Improving a nanobody against an ArdC-like antirestriction protein

The target is an ArdC-like antirestriction protein from Sphingomonadaceae: MLGIRRPFRGPDYHSLWATQRGADHRVGGSQAFYHTRDDYIQMPPFKVFHSADDYYATLAHEAVHLAGHESRLNRKTLISTSRADYARDELVAELGACFIGAIVGFKVEEREDHAAYLEHWLTALRNDKRAIFEAAREAQNAADYLLAMMLDQGG

The starting nanobody, numbered sequentially along its chain, is: QVQLVESGGGLVQPGGSLRLSCAASGFSSSNVMMSWVRQAPGEGFEWVSSIIRGREINDGDSAKGRFTTSRDDAKNTLYLQMSNLQPEDTGVYYCATDKFGLDIGEFTSWGQGTQVTVSS

Predicted starting complex, target first:
Amino acid sequence: MLGIRRPFRGPDYHSLWATQRGADHRVGGSQAFYHTRDDYIQMPPFKVFHSADDYYATLAHEAVHLAGHESRLNRKTLISTSRADYARDELVAELGACFIGAIVGFKVEEREDHAAYLEHWLTALRNDKRAIFEAAREAQNAADYLLAMMLDQGG
Amino acid sequence: QVQLVESGGGLVQPGGSLRLSCAASGFSSSNVMMSWVRQAPGEGFEWVSSIIRGREINDGDSAKGRFTTSRDDAKNTLYLQMSNLQPEDTGVYYCATDKFGLDIGEFTSWGQGTQVTVSS
Repeated sequence: MLGIRRPFRGPDYHSLWATQRGADHRVGGSQAFYHTRDDYIQMPPFKVFHSADDYYATLAHEAVHLAGHESRLNRKTLISTSRADYARDELVAELGACFIGAIVGFKVEEREDHAAYLEHWLTALRNDKRAIFEAAREAQNAADYLLAMMLDQGG
Repeated sequence: QVQLVESGGGLVQPGGSLRLSCAASGFSSSNVMMSWVRQAPGEGFEWVSSIIRGREINDGDSAKGRFTTSRDDAKNTLYLQMSNLQPEDTGVYYCATDKFGLDIGEFTSWGQGTQVTVSS
């Protein structure tokens, strides 16, 4: 007897990729990233991830950075050269992945580094409540932007 | 193993320019933060700049807009273009890497350093 679990439903992994339609997508290497100056996302091959949730949580993190590009949401912490703004934009991306995962149905904690990322960036900003609230707002803005594109593609 | 080899240091007159290079091996991803750190004679380490995913991070304190950090991902090489050099820029310049890269104490791999001397 073979038990087959159904994949997660709703606007799923394919719909998340559709939100990147205007950006260069590359497969390769051992690490995922959004390249801020050249405006592209790179993902390792799907097969090297521990789970589908791990893959899509990682992709969502990078897509939140992509949403900040000047041609999209134009988020200043994405391009600022300060260490504080680097930490802020990493927090935006991790929180945005959480917000997207809650709607799309993937588990962000499947990423091996999730807890370490949050702790590191929150520690870097611990004495700046305004920066933390602003990061959460920007994360919601990015999630809304990306999810709206998915709904527009649902036709 | 990660290996970092700096080059391009030397003696230069005040106001001059130098381009430092750091050849890296043991990784090949722009998602590894690479940093420049310097140490003046008799002083502690001073963070100069970092770059990750095409994003330069410099805060400006040590370079005050005179240094530009870039990275050729295809060659896995970090560069520091220094202009309008002054005697206080004299020191050993190191290339370093780390996952997060926000604090010198977190750097896990270091090169041997290259000497920069700014003198008349």

All structures and outcomes here are computed predictions, untested by experiment.

The first design makes the swap I57L in the binder's CDR2, where isoleucine rests against target R83 and Y86. Per the model, binding improves on the start. Leucine keeps both contacts and also reaches target T81, perhaps because its shape fits better. Elsewhere, binder D103 gains a salt bridge to target R83 and new backbone hydrogen bonds form, though some contact with target Q31 and W121 is lost. This design becomes the baseline, the best so far, on which further swaps are made.

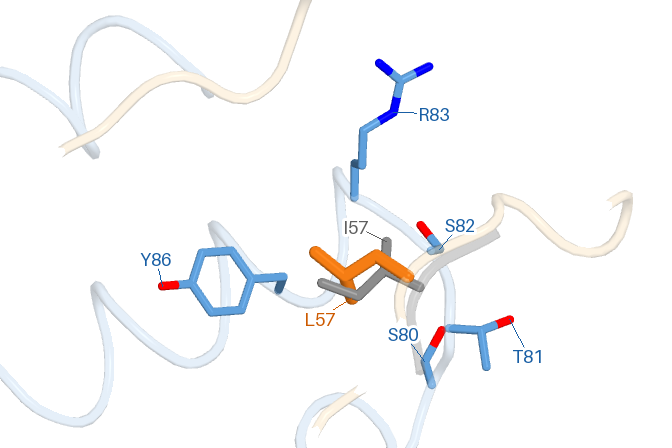
I57L beside target T81, R83 and Y86, with the old side chain gray, the new one orange and target residues blue. These views use one predicted model apiece and draw its polar contacts as dashes; only those that persist from model to model count as bonds in the text.

Next come S28M, N58Q and D59P. Binder S28 grazes target S30, N58 and D59 hydrogen-bond to target T81, and D59 also forms a salt bridge with target R83. The variant is predicted to associate far less readily than the baseline. No reliable pose emerges, but proline lacks both a charge and a backbone NH, so it could disrupt this polar network.

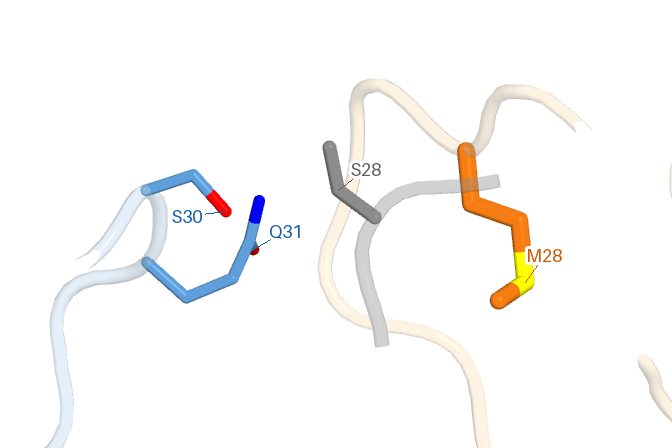
S28M, overlaid on the earlier pose, near target S30 and Q31.

Another design combines I52A, G54D and D59G. Binder I52 lies against target Y86, G54 brushes target H35 and T36, and D59 holds target T81 and R83. The swaps are expected to make a much poorer binder. A52 still meets target Y86, and D54 adds hydrogen bonds to target H35, T36 and R37, but G59 makes no lasting contact. The new bonds may be too little to repay the weakened hold on target R83.

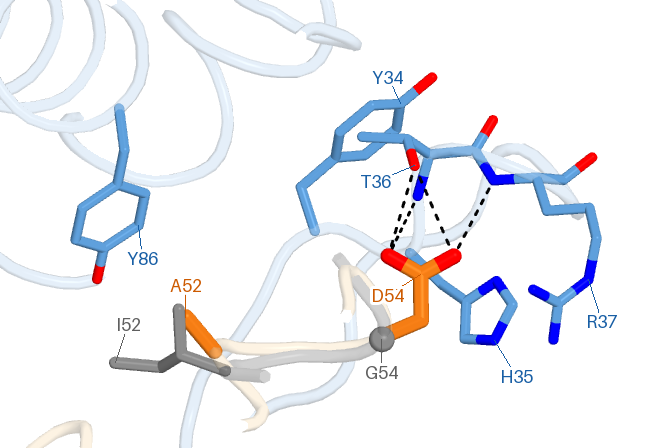
G54D and I52A with target H35, T36, R37 and Y86.

R53I and L57M alter an arginine that touches target F33 and pairs with target E90, and the leucine against target T81, R83 and Y86. Modelled binding falls relative to the baseline. The pose shifts, with I53 keeping only target F33 and M57 only target Y86, and binder D103 loses its salt bridge. Flexible methionine may seat CDR2 less well, although the two swaps cannot be separated.

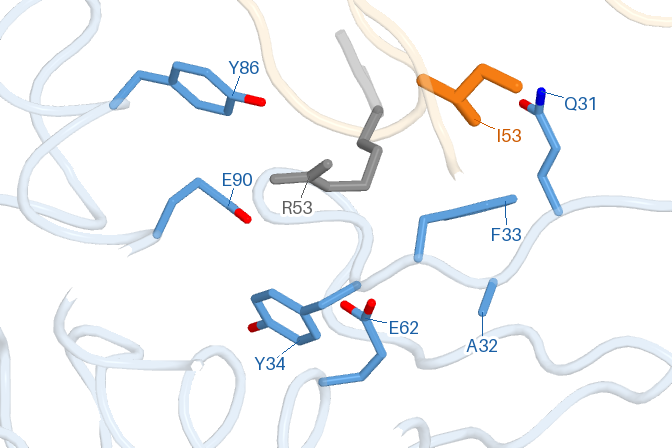
R53I with target F33, Y34, Y86 and E90.

I52Y and D59T change the binder's isoleucine on target Y86 and its aspartate at target T81 and R83. This variant is computed to associate much less readily than the baseline, and its placement is uncertain. Threonine cannot form a salt bridge, and tyrosine may crowd position 52.

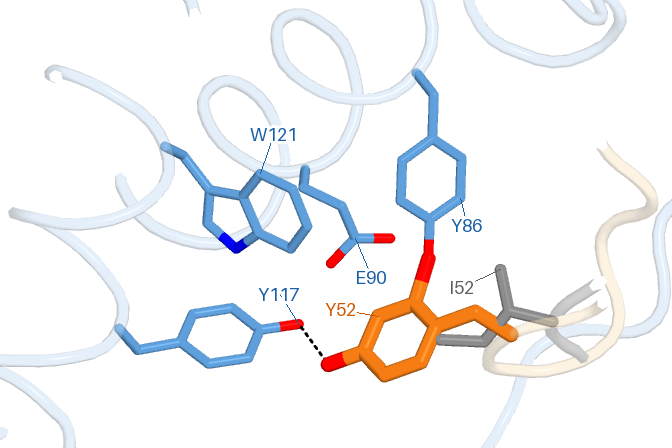
I52Y among target Y86, E90, Y117 and W121.

The next design carries N31S, L57F and D103T. Binder N31 skims target Q31 and A32, L57 sits against target T81, R83 and Y86, and D103 pairs with that same arginine. The prediction is a binder far inferior to the baseline. With no dependable pose, a rigid ring fitting badly at 57 is only one possible cause.

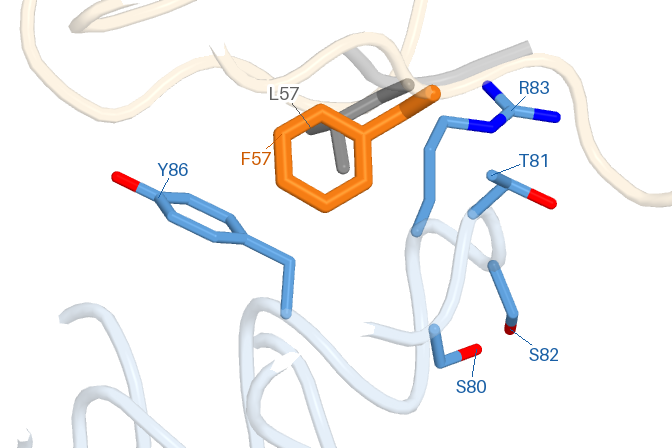
L57F beside target T81, R83 and Y86.

G54Y, R55N and L102A follow. Binder G54 lies near target H35 and T36, while R55 hydrogen-bonds to the target backbone at T77, L78 and S80. Binder L102 touches target Y86 and W121 and bonds through its backbone to target R83. Per the model, binding drops sharply. The binder cannot be placed with confidence, but shortening 55 and 102 plausibly sacrifices both polar reach and hydrophobic contact.

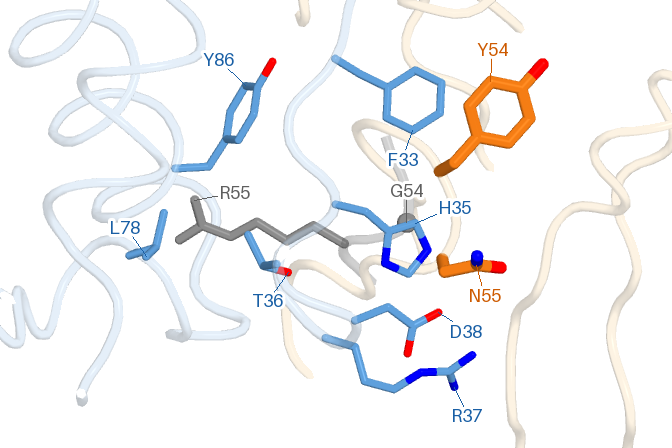
R55N and G54Y, overlaid on the earlier pose, with target H35, T36, L78 and Y86.

R53V and F100W replace the arginine at target F33 and E90, and the CDR3 phenylalanine lying on target A116, Y117 and H120. The variant is predicted to associate more readily than the baseline. V53 retains target F33 without the salt bridge, so that charge pair appears dispensable. W100 keeps the old contacts and extends to target D113, while binder L102 now leans on target R83. The larger ring probably covers this helical patch better, though this design alone cannot assign the credit. Both swaps join the baseline.

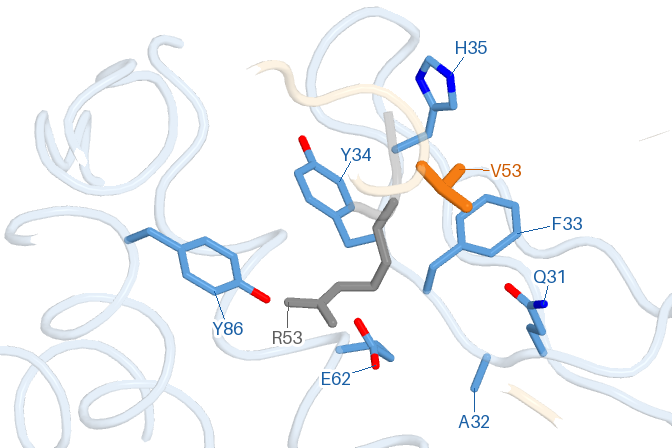
R53V with target A32, F33, Y34 and H35.

I52K and D59L revisit the binder's contact with target Y86 and its bonds to target T81 and R83. The expected result is a far weaker binder than the baseline, with no trustworthy pose. Putting a charge at a packing site and a hydrocarbon at a salt bridge may mismatch both.

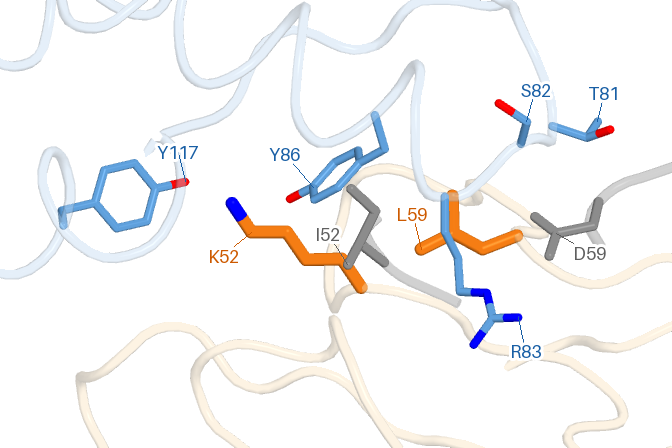
D59L and I52K, overlaid on the earlier pose, with target T81, R83 and Y86.

V32N, E56Q and D59H come together. Binder V32 has no stable target contact, E56 only grazes target T81, and D59 engages target T81 and R83. Computed binding moves steeply downward, and the pose is unresolved. Losing the aspartate is the simplest explanation, although a polar residue at 32 could also unsettle CDR1.

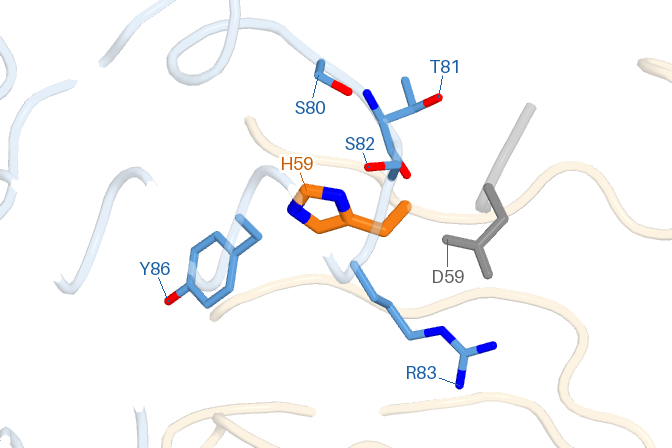
D59H, overlaid on the earlier pose, near target T81, S82 and R83.

R55Y, D59S and K99N each replace a charged binder residue. R55 bonds to the target backbone at T77, L78 and S80, while D59 and K99 form salt bridges with target R83 and D113, respectively. In the model, the variant associates far less readily than the baseline. It has no convincing pose, and the likely cost is the loss of several polar anchors at once.

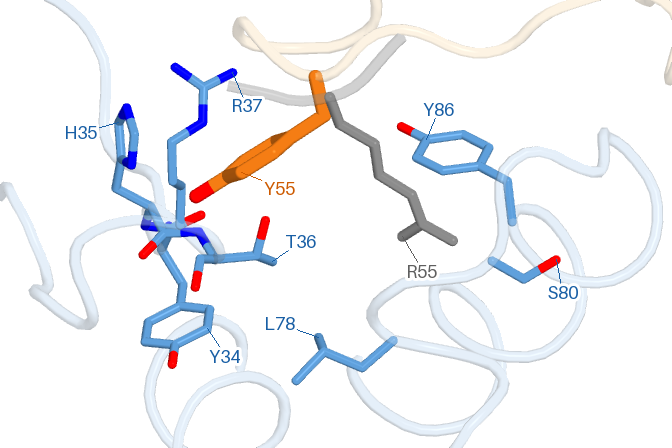
R55Y, overlaid on the earlier pose, with target L78, S80 and Y86.

The next swaps are S28N, I52V and D103Y. Binder S28 makes no lasting contact, I52 touches target Y86, and D103 pairs with target R83. Together they are predicted to make the binder superior to the baseline. N28 remains unengaged, V52 keeps target Y86, and Y103 lies against target R83 in place of the salt bridge. Aromatic rings pack well on arginine, which may explain the gain, but no swap is isolated. All three enter the baseline.

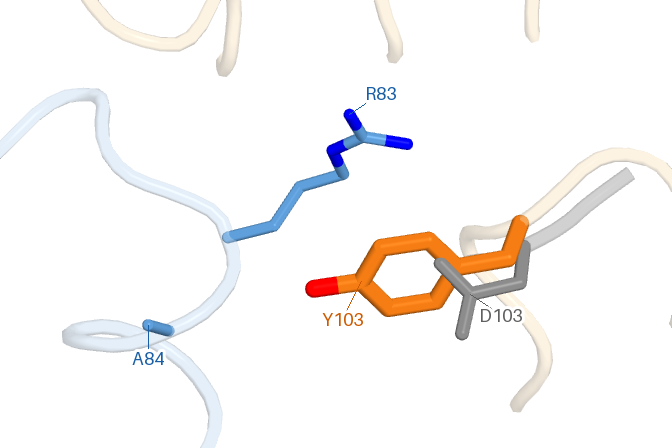
D103Y beside target R83 and A84.

N58M and E106Y change an asparagine that bonds to target T81 through both backbone and side chain, and a glutamate that brushes target H120. Per the model, binding falls far below the baseline. M58 contacts target T81, S82, R83 and Y86, and Y106 settles on target H120, but the pose shifts. Binder R55 gives up its bonds to target T77 and S80 and pairs with target E90. The added packing seems a poor trade for the original hydrogen bonds.

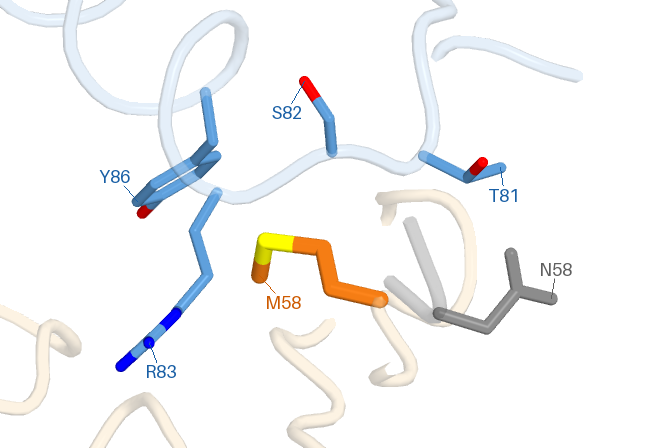
N58M with target T81, S82, R83 and Y86.

S30K alters a CDR1 serine whose backbone hydrogen-bonds to target Q31. The variant is expected to associate about as readily as the baseline. K30 has no persistent contact, which suggests that this peripheral bond contributes little. The baseline keeps its serine.

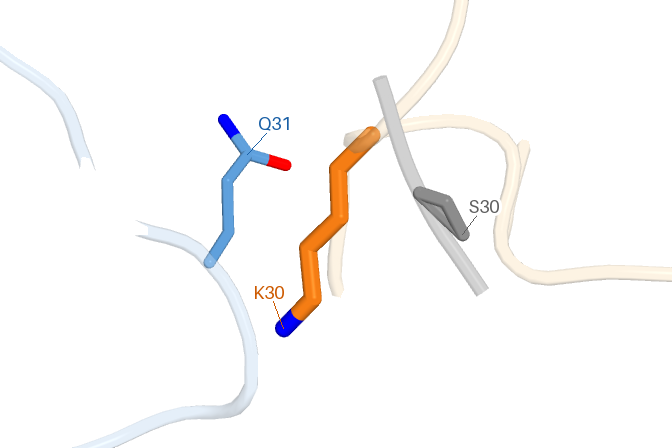
S30K near target Q31, with the old binder overlaid on the new pose.

R55T and G101S replace the arginine that bonds to target T77, L78 and S80 and leans on target Y86, along with a glycine that skims target H120. The modelled binder is inferior to the baseline. S101 touches as lightly as glycine did, whereas T55 has no steady partner, probably because threonine is too short to reach the target backbone.

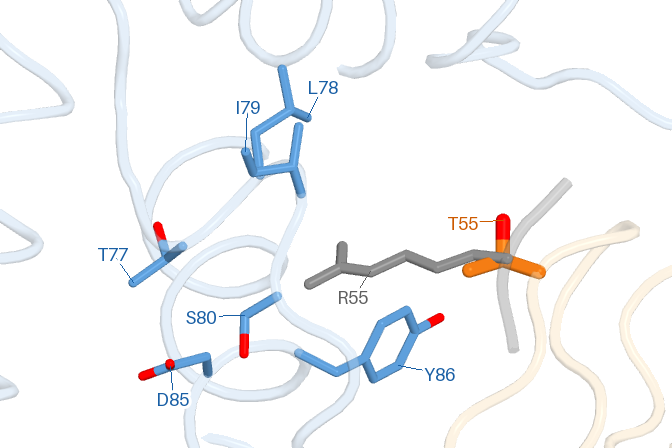
R55T with target T77, L78, S80 and Y86.

V52W and D59L alter the valine against target Y86 and the aspartate bound to target T81 and R83. Predicted binding declines steeply from the baseline, and no pose is well supported. Tryptophan may be too bulky here, but the missing carboxylate could account for the result just as well.

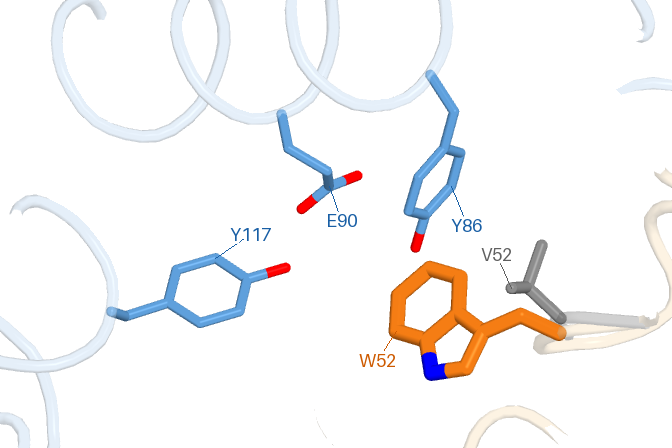
V52W, overlaid on the earlier pose, with target Y86, E90 and Y117.

R55N now appears alone, at the arginine that spans target T77, L78, S80 and Y86. The variant is computed to associate far less readily than the baseline. N55 only brushes nearby target residues, including L78 and S80, and the hydrogen bonds disappear. Asparagine can donate such bonds, so polarity alone seems insufficient without arginine's length and charged tip.

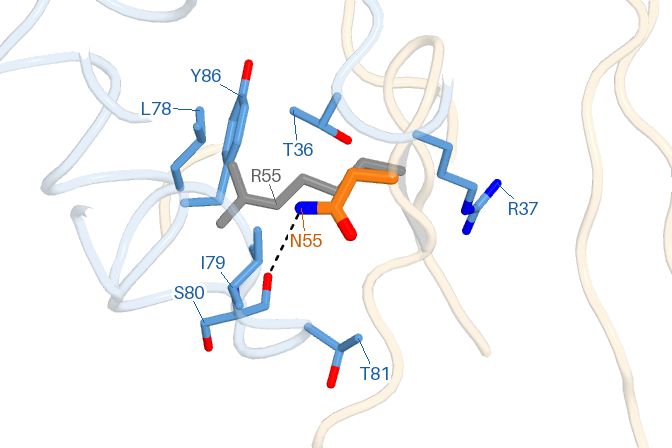
R55N among target T36, R37, L78, I79 and S80.

W100F exchanges the ring that covers target D113, A116, Y117 and H120. By prediction, this makes the binder much inferior to the baseline. F100 touches the same residues and keeps the backbone hydrogen bond to target H120, so the contacts do not explain the gap. Tryptophan's broader surface may fit more closely, and the result supports a role for F100W in the earlier gain.

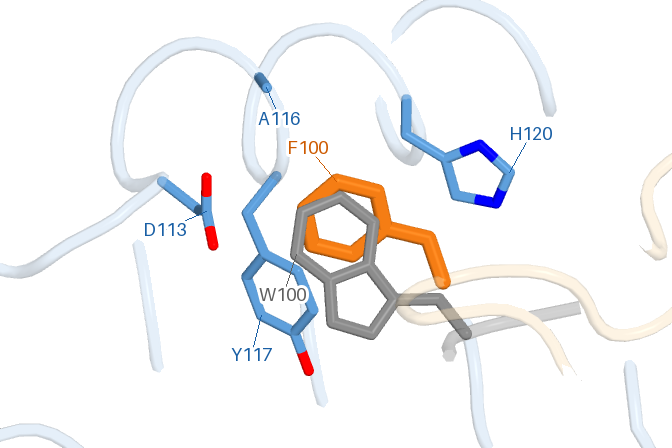
W100F against target D113, A116, Y117 and H120.

The best design overall carries S28N, I52V, R53V, I57L, F100W and D103Y. It is predicted to bind far better than the start, with a confidently modelled interface.

Its sequence is: QVQLVESGGGLVQPGGSLRLSCAASGFNSSNVMMSWVRQAPGEGFEWVSSIVVGRELNDGDSAKGRFTTSRDDAKNTLYLQMSNLQPEDTGVYYCATDKWGLYIGEFTSWGQGTQVTVSS

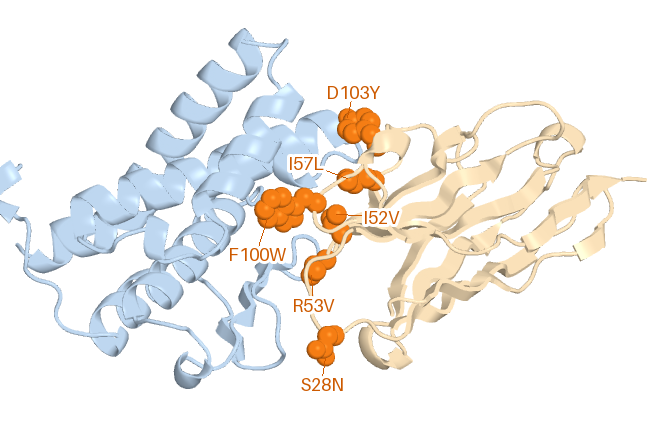
The whole final complex, with the target pale blue, the binder pale orange and side chains that differ from the start as orange spheres.

The predictions favor a binder that holds the target stretch from T77 to R83 with polar CDR2 residues. That means arginine at 55 to reach the target backbone, asparagine at 58 for target T81, and aspartate at 59 for target R83. The case for R55 is the most direct, since it includes a single swap. Every design that replaces D59 fares far worse, though each also carries other changes.

Around these anchors, the predictions favor modest hydrophobic side chains in CDR2: leucine at 57 and valine at 52 against target Y86, and valine at 53 against target F33. In CDR3 they prefer tryptophan to phenylalanine at 100, over target A116, Y117 and H120, and accommodate tyrosine at 103 on target R83. The best design also keeps K99 paired with target D113 and L102 against target R83, Y86 and W121, although neither is tested alone.

The changes to avoid, by these predictions, are shortening 55, shrinking the ring at 100 and removing the acid at 59, and less certainly adding bulk at 52 or 57. Extra contacts elsewhere do not appear to pay when they come at the expense of the CDR2 hydrogen bonds.